The target was an LpdD-like chaperone-like domain-containing protein from unclassified candidate division NC10.

Target sequence: MQFEFDAGAGRHRVWGTAFVSQEGLAVNLVGGDVPHIGAVAISIPRPSRADARRRSATTSVFALLGHKEDELARPFAASLAQALGRTTVVVAGVHIRRAGPGDIAKVFENAGRAVETIIARVKAPSRDR

Starting minibinder sequence: MITVKELIKKLKEKGYKVVKFGNGTDSNIYHIFKGNKRVSYLDAPDDDYPVTEEDKEVLKLLN

Predicted structure:
């Protein structure tokens, strides 16, 4: 299964594609003023050690020089891996030049909408395509 | 004991912004911002889950 997602508008917009396999989830995530490739995160789901009802994931990030994308790639991958129980790879290129007050949080809000959309699409009953 | 929902309300009253990643029902990560900086986060299955000693780093923000 492969699908596109889009959340928000203007410089705070995030969008991309998700590819769902039996073993995992791969996401291309772009947005902001200058979409590019800035970081890659991989997240592997695991239960929390202190409270087994709290899910968690072990996440690794490779970030390129000048890399603010690791601040989004990591939590994006972790949330999907935890919610879906799937190893998740996120390639992120989301950057806002000269971010003003609240710009980063607004990007995170739109990314959260994107995470919710991806979770809903992956969990939805199959209608054969 | 307070819930994640009550913790979020207290954080917002203190001027933090909270952004949730997840679907609200079984696995969520709550990101806590002061301005453009993410200063903390917590994991919980939903907003009604109790805040515990595992969340002490977030609880320090209420001081």

Every structure and binding outcome described here was predicted by computation rather than measured.

The first variant gave the binder isoleucine in place of Val19, serine in place of His31 and aspartate in place of Asn36. It was inferior by the score to the starting design, which remained the template for further mutations. Ile19 gained contact with target Ala105, but Ser31 no longer reached target Pro75, and Asp36 lost the asparagine's hydrogen bonds to the target backbone at Gly100, Gly102 and Ile104. Either loss could have contributed.

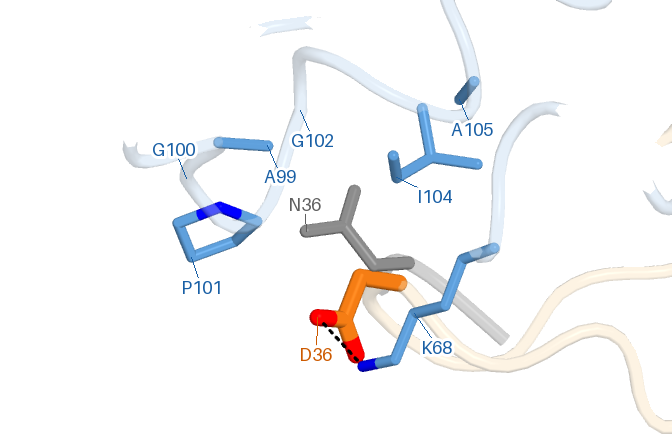
Aspartate (orange) in place of binder Asn36 (gray), with target residues including Gly100, Gly102 and Ile104 in blue. In every panel, a dashed line is a polar contact in that particular model; the discussion ignores those that don't recur across predictions.

Isoleucine in place of Ser27 was predicted to destabilize the complex greatly. This binder loop serine had rested against target Arg55 and Ala83, where a branched hydrocarbon may have fitted poorly. The variant could not be placed reliably on the target.

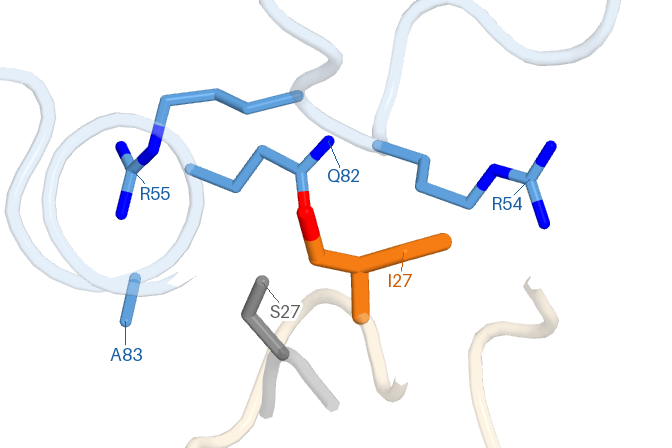
Isoleucine in place of Ser27, beside target Arg55, Gln82 and Ala83.

With lysine in place of Phe33, on its second strand, the binder was far inferior by the score. The ring had covered target Ala105 and Phe108, a nonpolar patch probably ill suited to a charge, and no dependable binding geometry emerged.

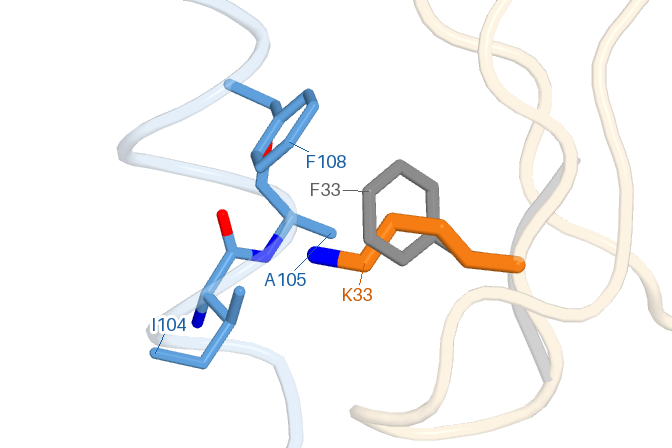
Lysine in place of Phe33, overlaid on the template's pose near target Ala105 and Phe108.

Aspartate in place of Phe33 was also predicted to be strongly destabilizing, and left the binder's position uncertain. Since both charges fared badly, the likely cause was the exchange of a hydrophobic ring for a group that prefers water.

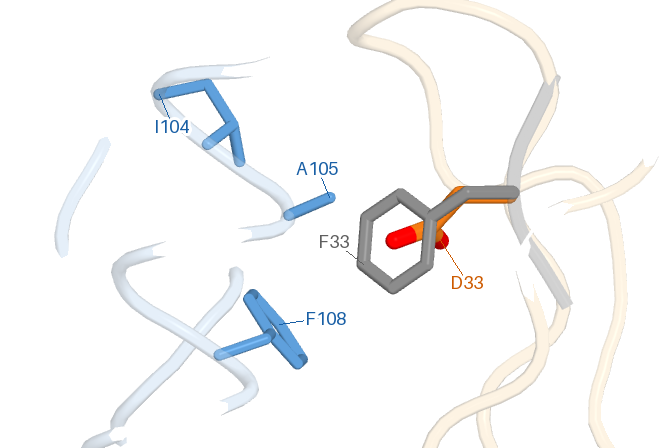
Aspartate in place of Phe33, overlaid on the template's pose near target Ala105 and Phe108.

A variant combining aspartate in place of Ser27, aspartate in place of Asn36 and lysine in place of Pro50 was far inferior by the score. In the template, Asn36 had hydrogen-bonded to the target backbone, and the backbone of Pro50 to target Arg54. Without a trustworthy arrangement, the fate of these bonds was unknown.

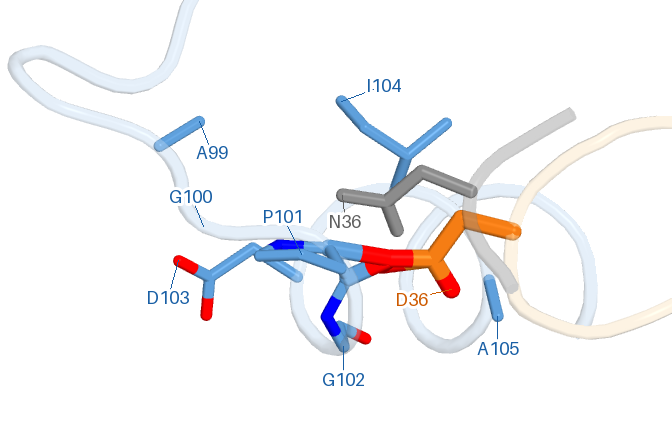
Aspartate in place of Asn36, alongside target residues Ala99 to Ala105.

Tryptophan in place of Asp43, on the binder's third strand, was predicted to destabilize the complex severely. The aspartate had only grazed target Arg54, Arg55 and Gln82, so lost contacts explained little. The indole may have been too bulky, although its placement was unresolved.

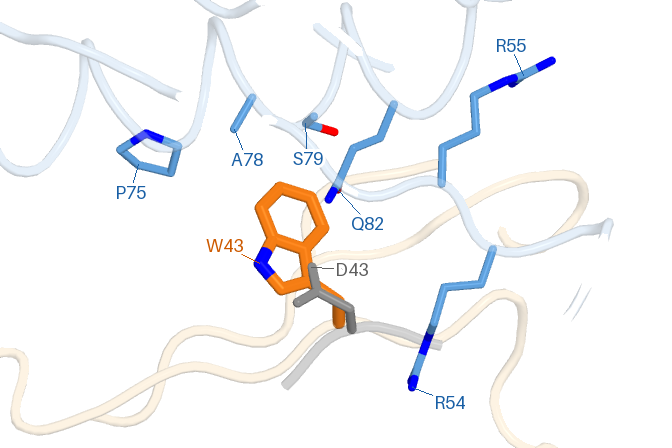
Tryptophan in place of Asp43, near target Arg54, Arg55 and Gln82.

Leucine in place of Gly22, phenylalanine in place of Asp26 and glutamine in place of Asp43 together made the binder far inferior by the score, with no clear binding mode. Phenylalanine could not preserve the salt bridge from Asp26 to target Lys123, and replacing glycine may also have strained the binder's loop.

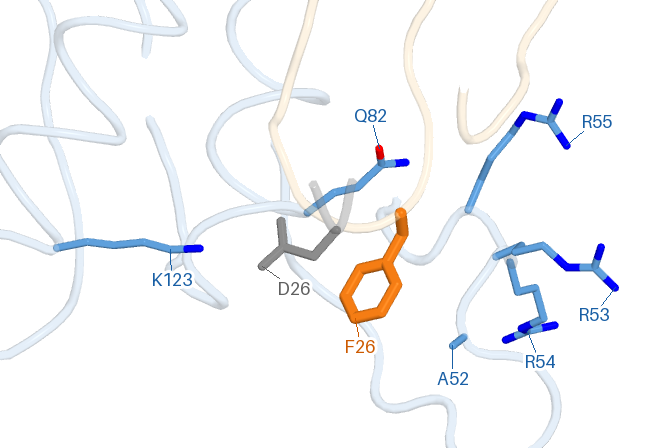
Phenylalanine in place of Asp26, with target Arg55 and Lys123.

For leucine in place of Val19, methionine in place of Phe21 and glutamate in place of Pro45, the prediction was a large destabilization. Binder Phe21 had nestled among the target's helices, against residues including Leu72, Phe76, Phe108 and Val115. Flexible methionine might fill that pocket less well, but the new geometry was doubtful and the mutations' effects were inseparable.

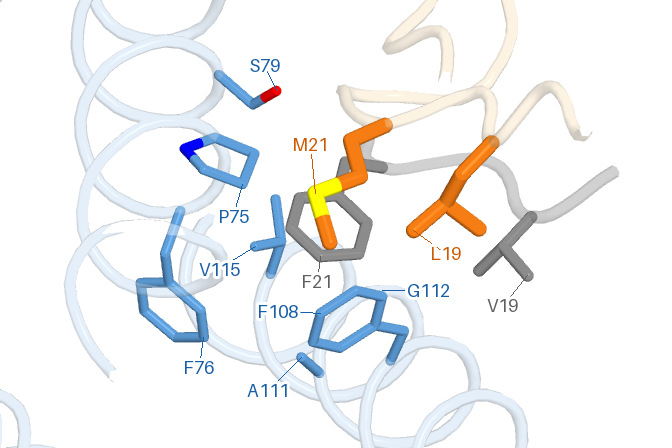
Methionine in place of Phe21 and leucine in place of Val19, near target Phe76, Phe108 and Val115.

The variant with tryptophan in place of Asp43, tyrosine in place of Pro45 and aspartate in place of Tyr49 was far inferior by the score and lacked a credible pose. Binder Tyr49 had hydrogen-bonded to target Asp51, which another carboxylate might repel, though the tryptophan alone had already been very costly.

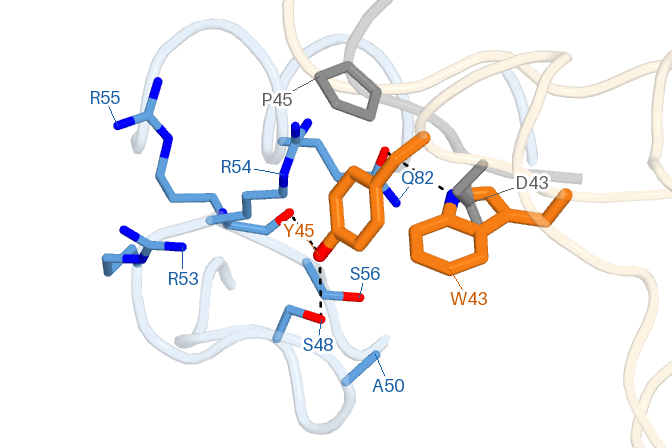
Tyrosine in place of Pro45 and tryptophan in place of Asp43, near target Arg53, Arg54 and Arg55.

Aspartate in place of Asn36, threonine in place of Asp43 and lysine in place of Tyr49 were jointly predicted to destabilize the complex greatly. New contacts could not be assigned. The tyrosine had leaned on target Arg53 and Arg54, plausibly poor neighbours for lysine, and the hydrogen-bonding amide of Asn36 was gone too.

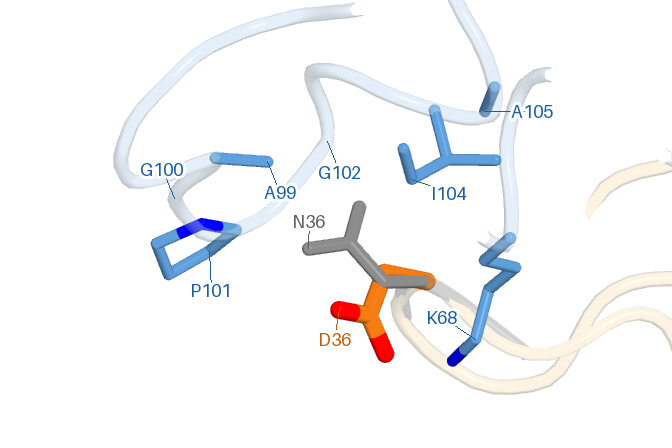
Aspartate in place of Asn36, with target Lys68, Gly100 and Ile104.

Arginine in place of Ser27 was inferior by the score, though less drastically than isoleucine. Its orientation was uncertain, but a long cation may have been unwelcome where serine had touched target Arg55. The starting design was still the template.

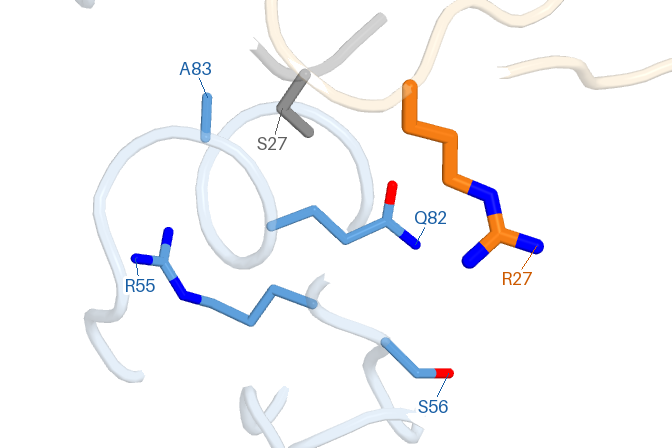
Arginine in place of Ser27, beside target Arg55, Gln82 and Ala83.

Aspartate in place of Asn23 was predicted to stabilize the complex. This binder loop position kept its contact with target Ile119 and added a salt bridge to target Lys123, suggesting a benefit from complementary charge at nearly constant size. Elsewhere, binder Phe33 and Arg38 gained contacts with target Ile104 and Phe108, respectively, while binder Ile29 left target Gln82. This variant became the template.

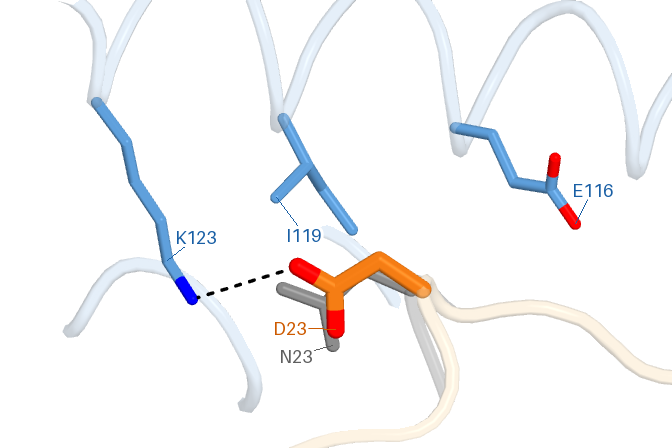
Aspartate in place of Asn23, with target Glu116, Ile119 and Lys123.

Isoleucine in place of Val19, arginine in place of Lys20 and glutamine in place of Asp43 gave a variant superior by the score. Ile19 extended its packing to target Ala105, and Arg20 formed a salt bridge with target Glu116, which lysine had scarcely reached. Position 43 traded the template's salt bridge to target Arg49 for packing against target Arg54 and Arg55 and a hydrogen bond from its own backbone to Arg54. Binder Thr25 also gained a hydrogen bond to target Lys123, and binder Asp26 a salt bridge to target Arg55. No single mutation could be credited, and all three passed into the template.

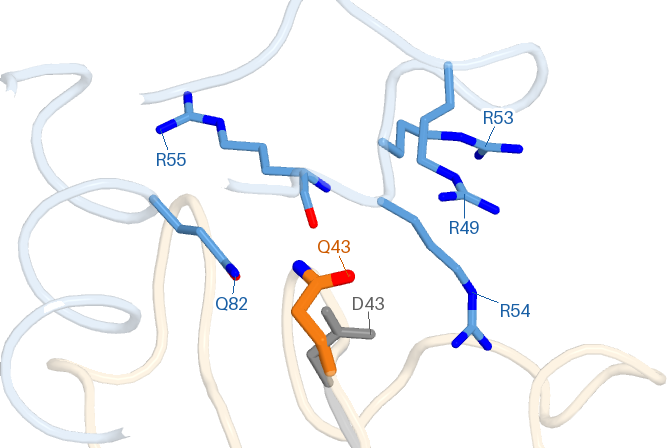
Glutamine in place of Asp43, near target Arg49, Arg54 and Arg55.

On this template, aspartate in place of Ser27, aspartate in place of Asn36 and lysine in place of Pro50 were again predicted to be strongly destabilizing. Position 27 switched its hydrogen bond from target Gln82 to the backbone of target Arg55, Asp36 kept only some of the asparagine's bonds, and position 50 lost its hold on target Arg54. Binder Asp26 also parted from target Arg55. The losses apparently outweighed the gains.

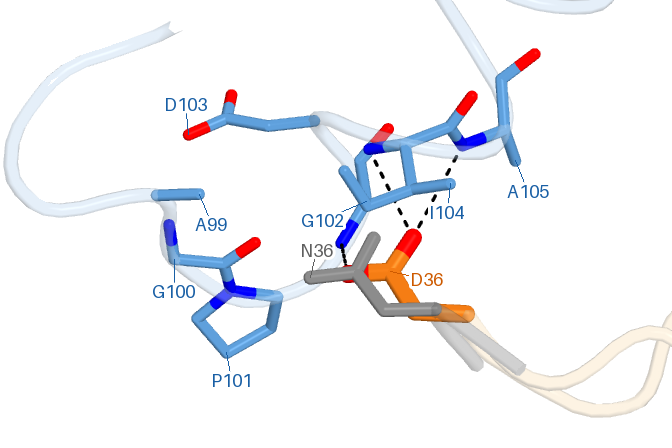
Aspartate in place of Asn36, near target Pro101, Gly102 and Ile104.

Serine in place of Gln43 was inferior by the score. The backbone hydrogen bond to target Arg54 survived, but packing against target Arg54 and Arg55 disappeared, as did the recently gained bonds of binder Thr25 and Asp26. Glutamine's longer side chain therefore seemed to support the surrounding polar network.

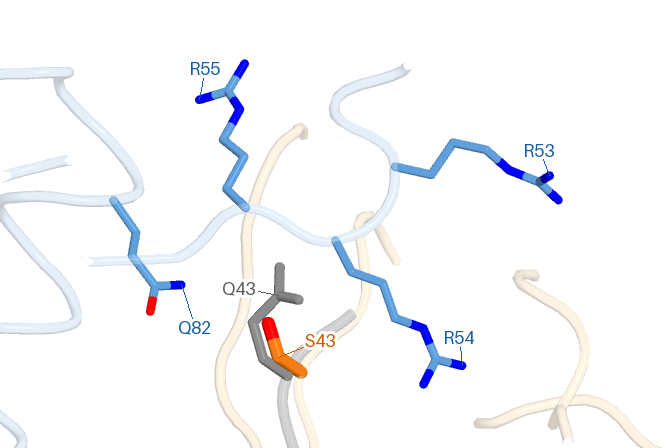
Serine in place of Gln43, beside target Arg54 and Arg55.

A large destabilization was predicted for tyrosine in place of Arg20, glutamate in place of Asp26 and aspartate in place of Thr52. Tyrosine could not maintain the salt bridge to target Glu116, and glutamate may have been too long to bridge target Arg55 and Lys123 as Asp26 had. The modelled complex was too uncertain to settle this.

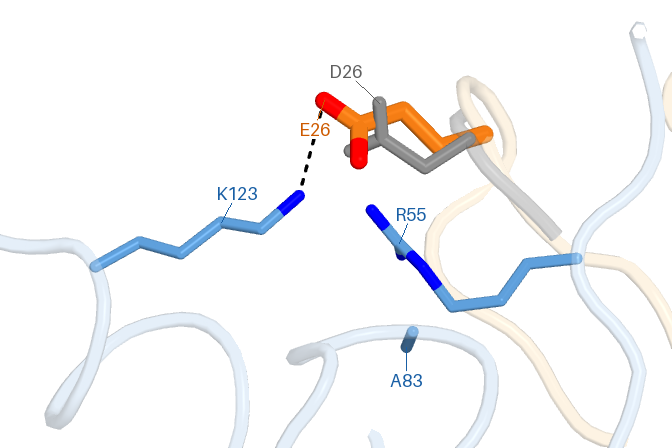
Glutamate in place of Asp26, with target Arg55, Ala83 and Lys123.

With tyrosine in place of Lys17, aspartate in place of Asn36 and asparagine in place of Asp46, the binder was far inferior by the score. Position 17 exchanged a salt bridge to target Glu109 for contact with target Ala105, while Asp36 lost the bonds to the target backbone and merely brushed Ile104 there. Both losses probably mattered; position 46 made no consistent contact before or after.

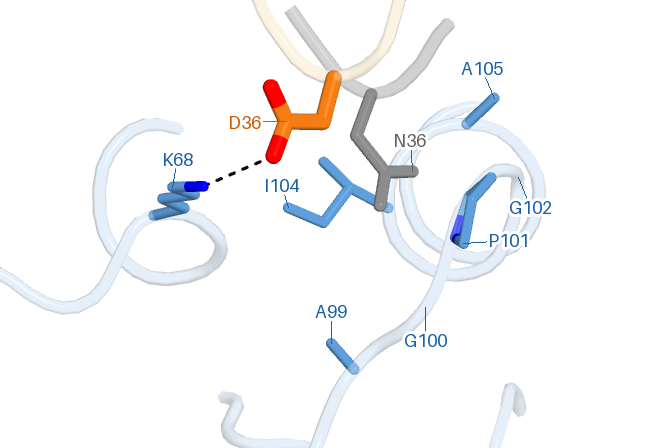
Aspartate in place of Asn36, near target Gly100, Gly102 and Ile104.

The best design thus carried isoleucine in place of Val19, arginine in place of Lys20, aspartate in place of Asn23 and glutamine in place of Asp43. It was far superior by the score to the starting binder, and its interface was predicted with confidence.

Final sequence: MITVKELIKKLKEKGYKVIRFGDGTDSNIYHIFKGNKRVSYLQAPDDDYPVTEEDKEVLKLLN

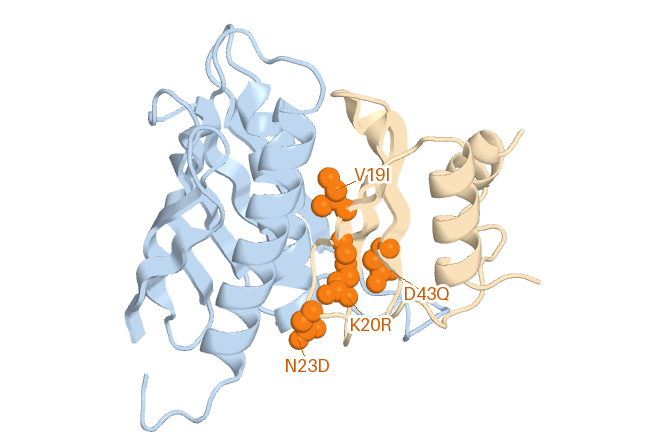
The final complex, with the target pale blue, the binder pale orange and the mutated side chains as orange spheres.

Against this target, the predictions favored a hydrophobic centre with precisely matched polar edges. Binder Phe21 sat among the target's helices, supported by Ile19, Ile29, His31 and an aromatic ring at position 33. Binder Lys17 and Arg20 met target Glu109 and Glu116, while binder Asp23, Asp26, Glu54 and Asp55 complemented the target's Lys123, Arg55 and Arg54. The preferred binder also kept a small serine at 27, an asparagine at 36 for the target backbone, and Gln43, Tyr49 and Pro50 along the target's arginine-rich loop. The predictions argued against charge at binder position 33, bulk at 27, and tryptophan or serine at 43. Aspartate at 36, which lacks asparagine's side-chain hydrogen-bond donor, appeared only in inferior variants, although it was never tried alone.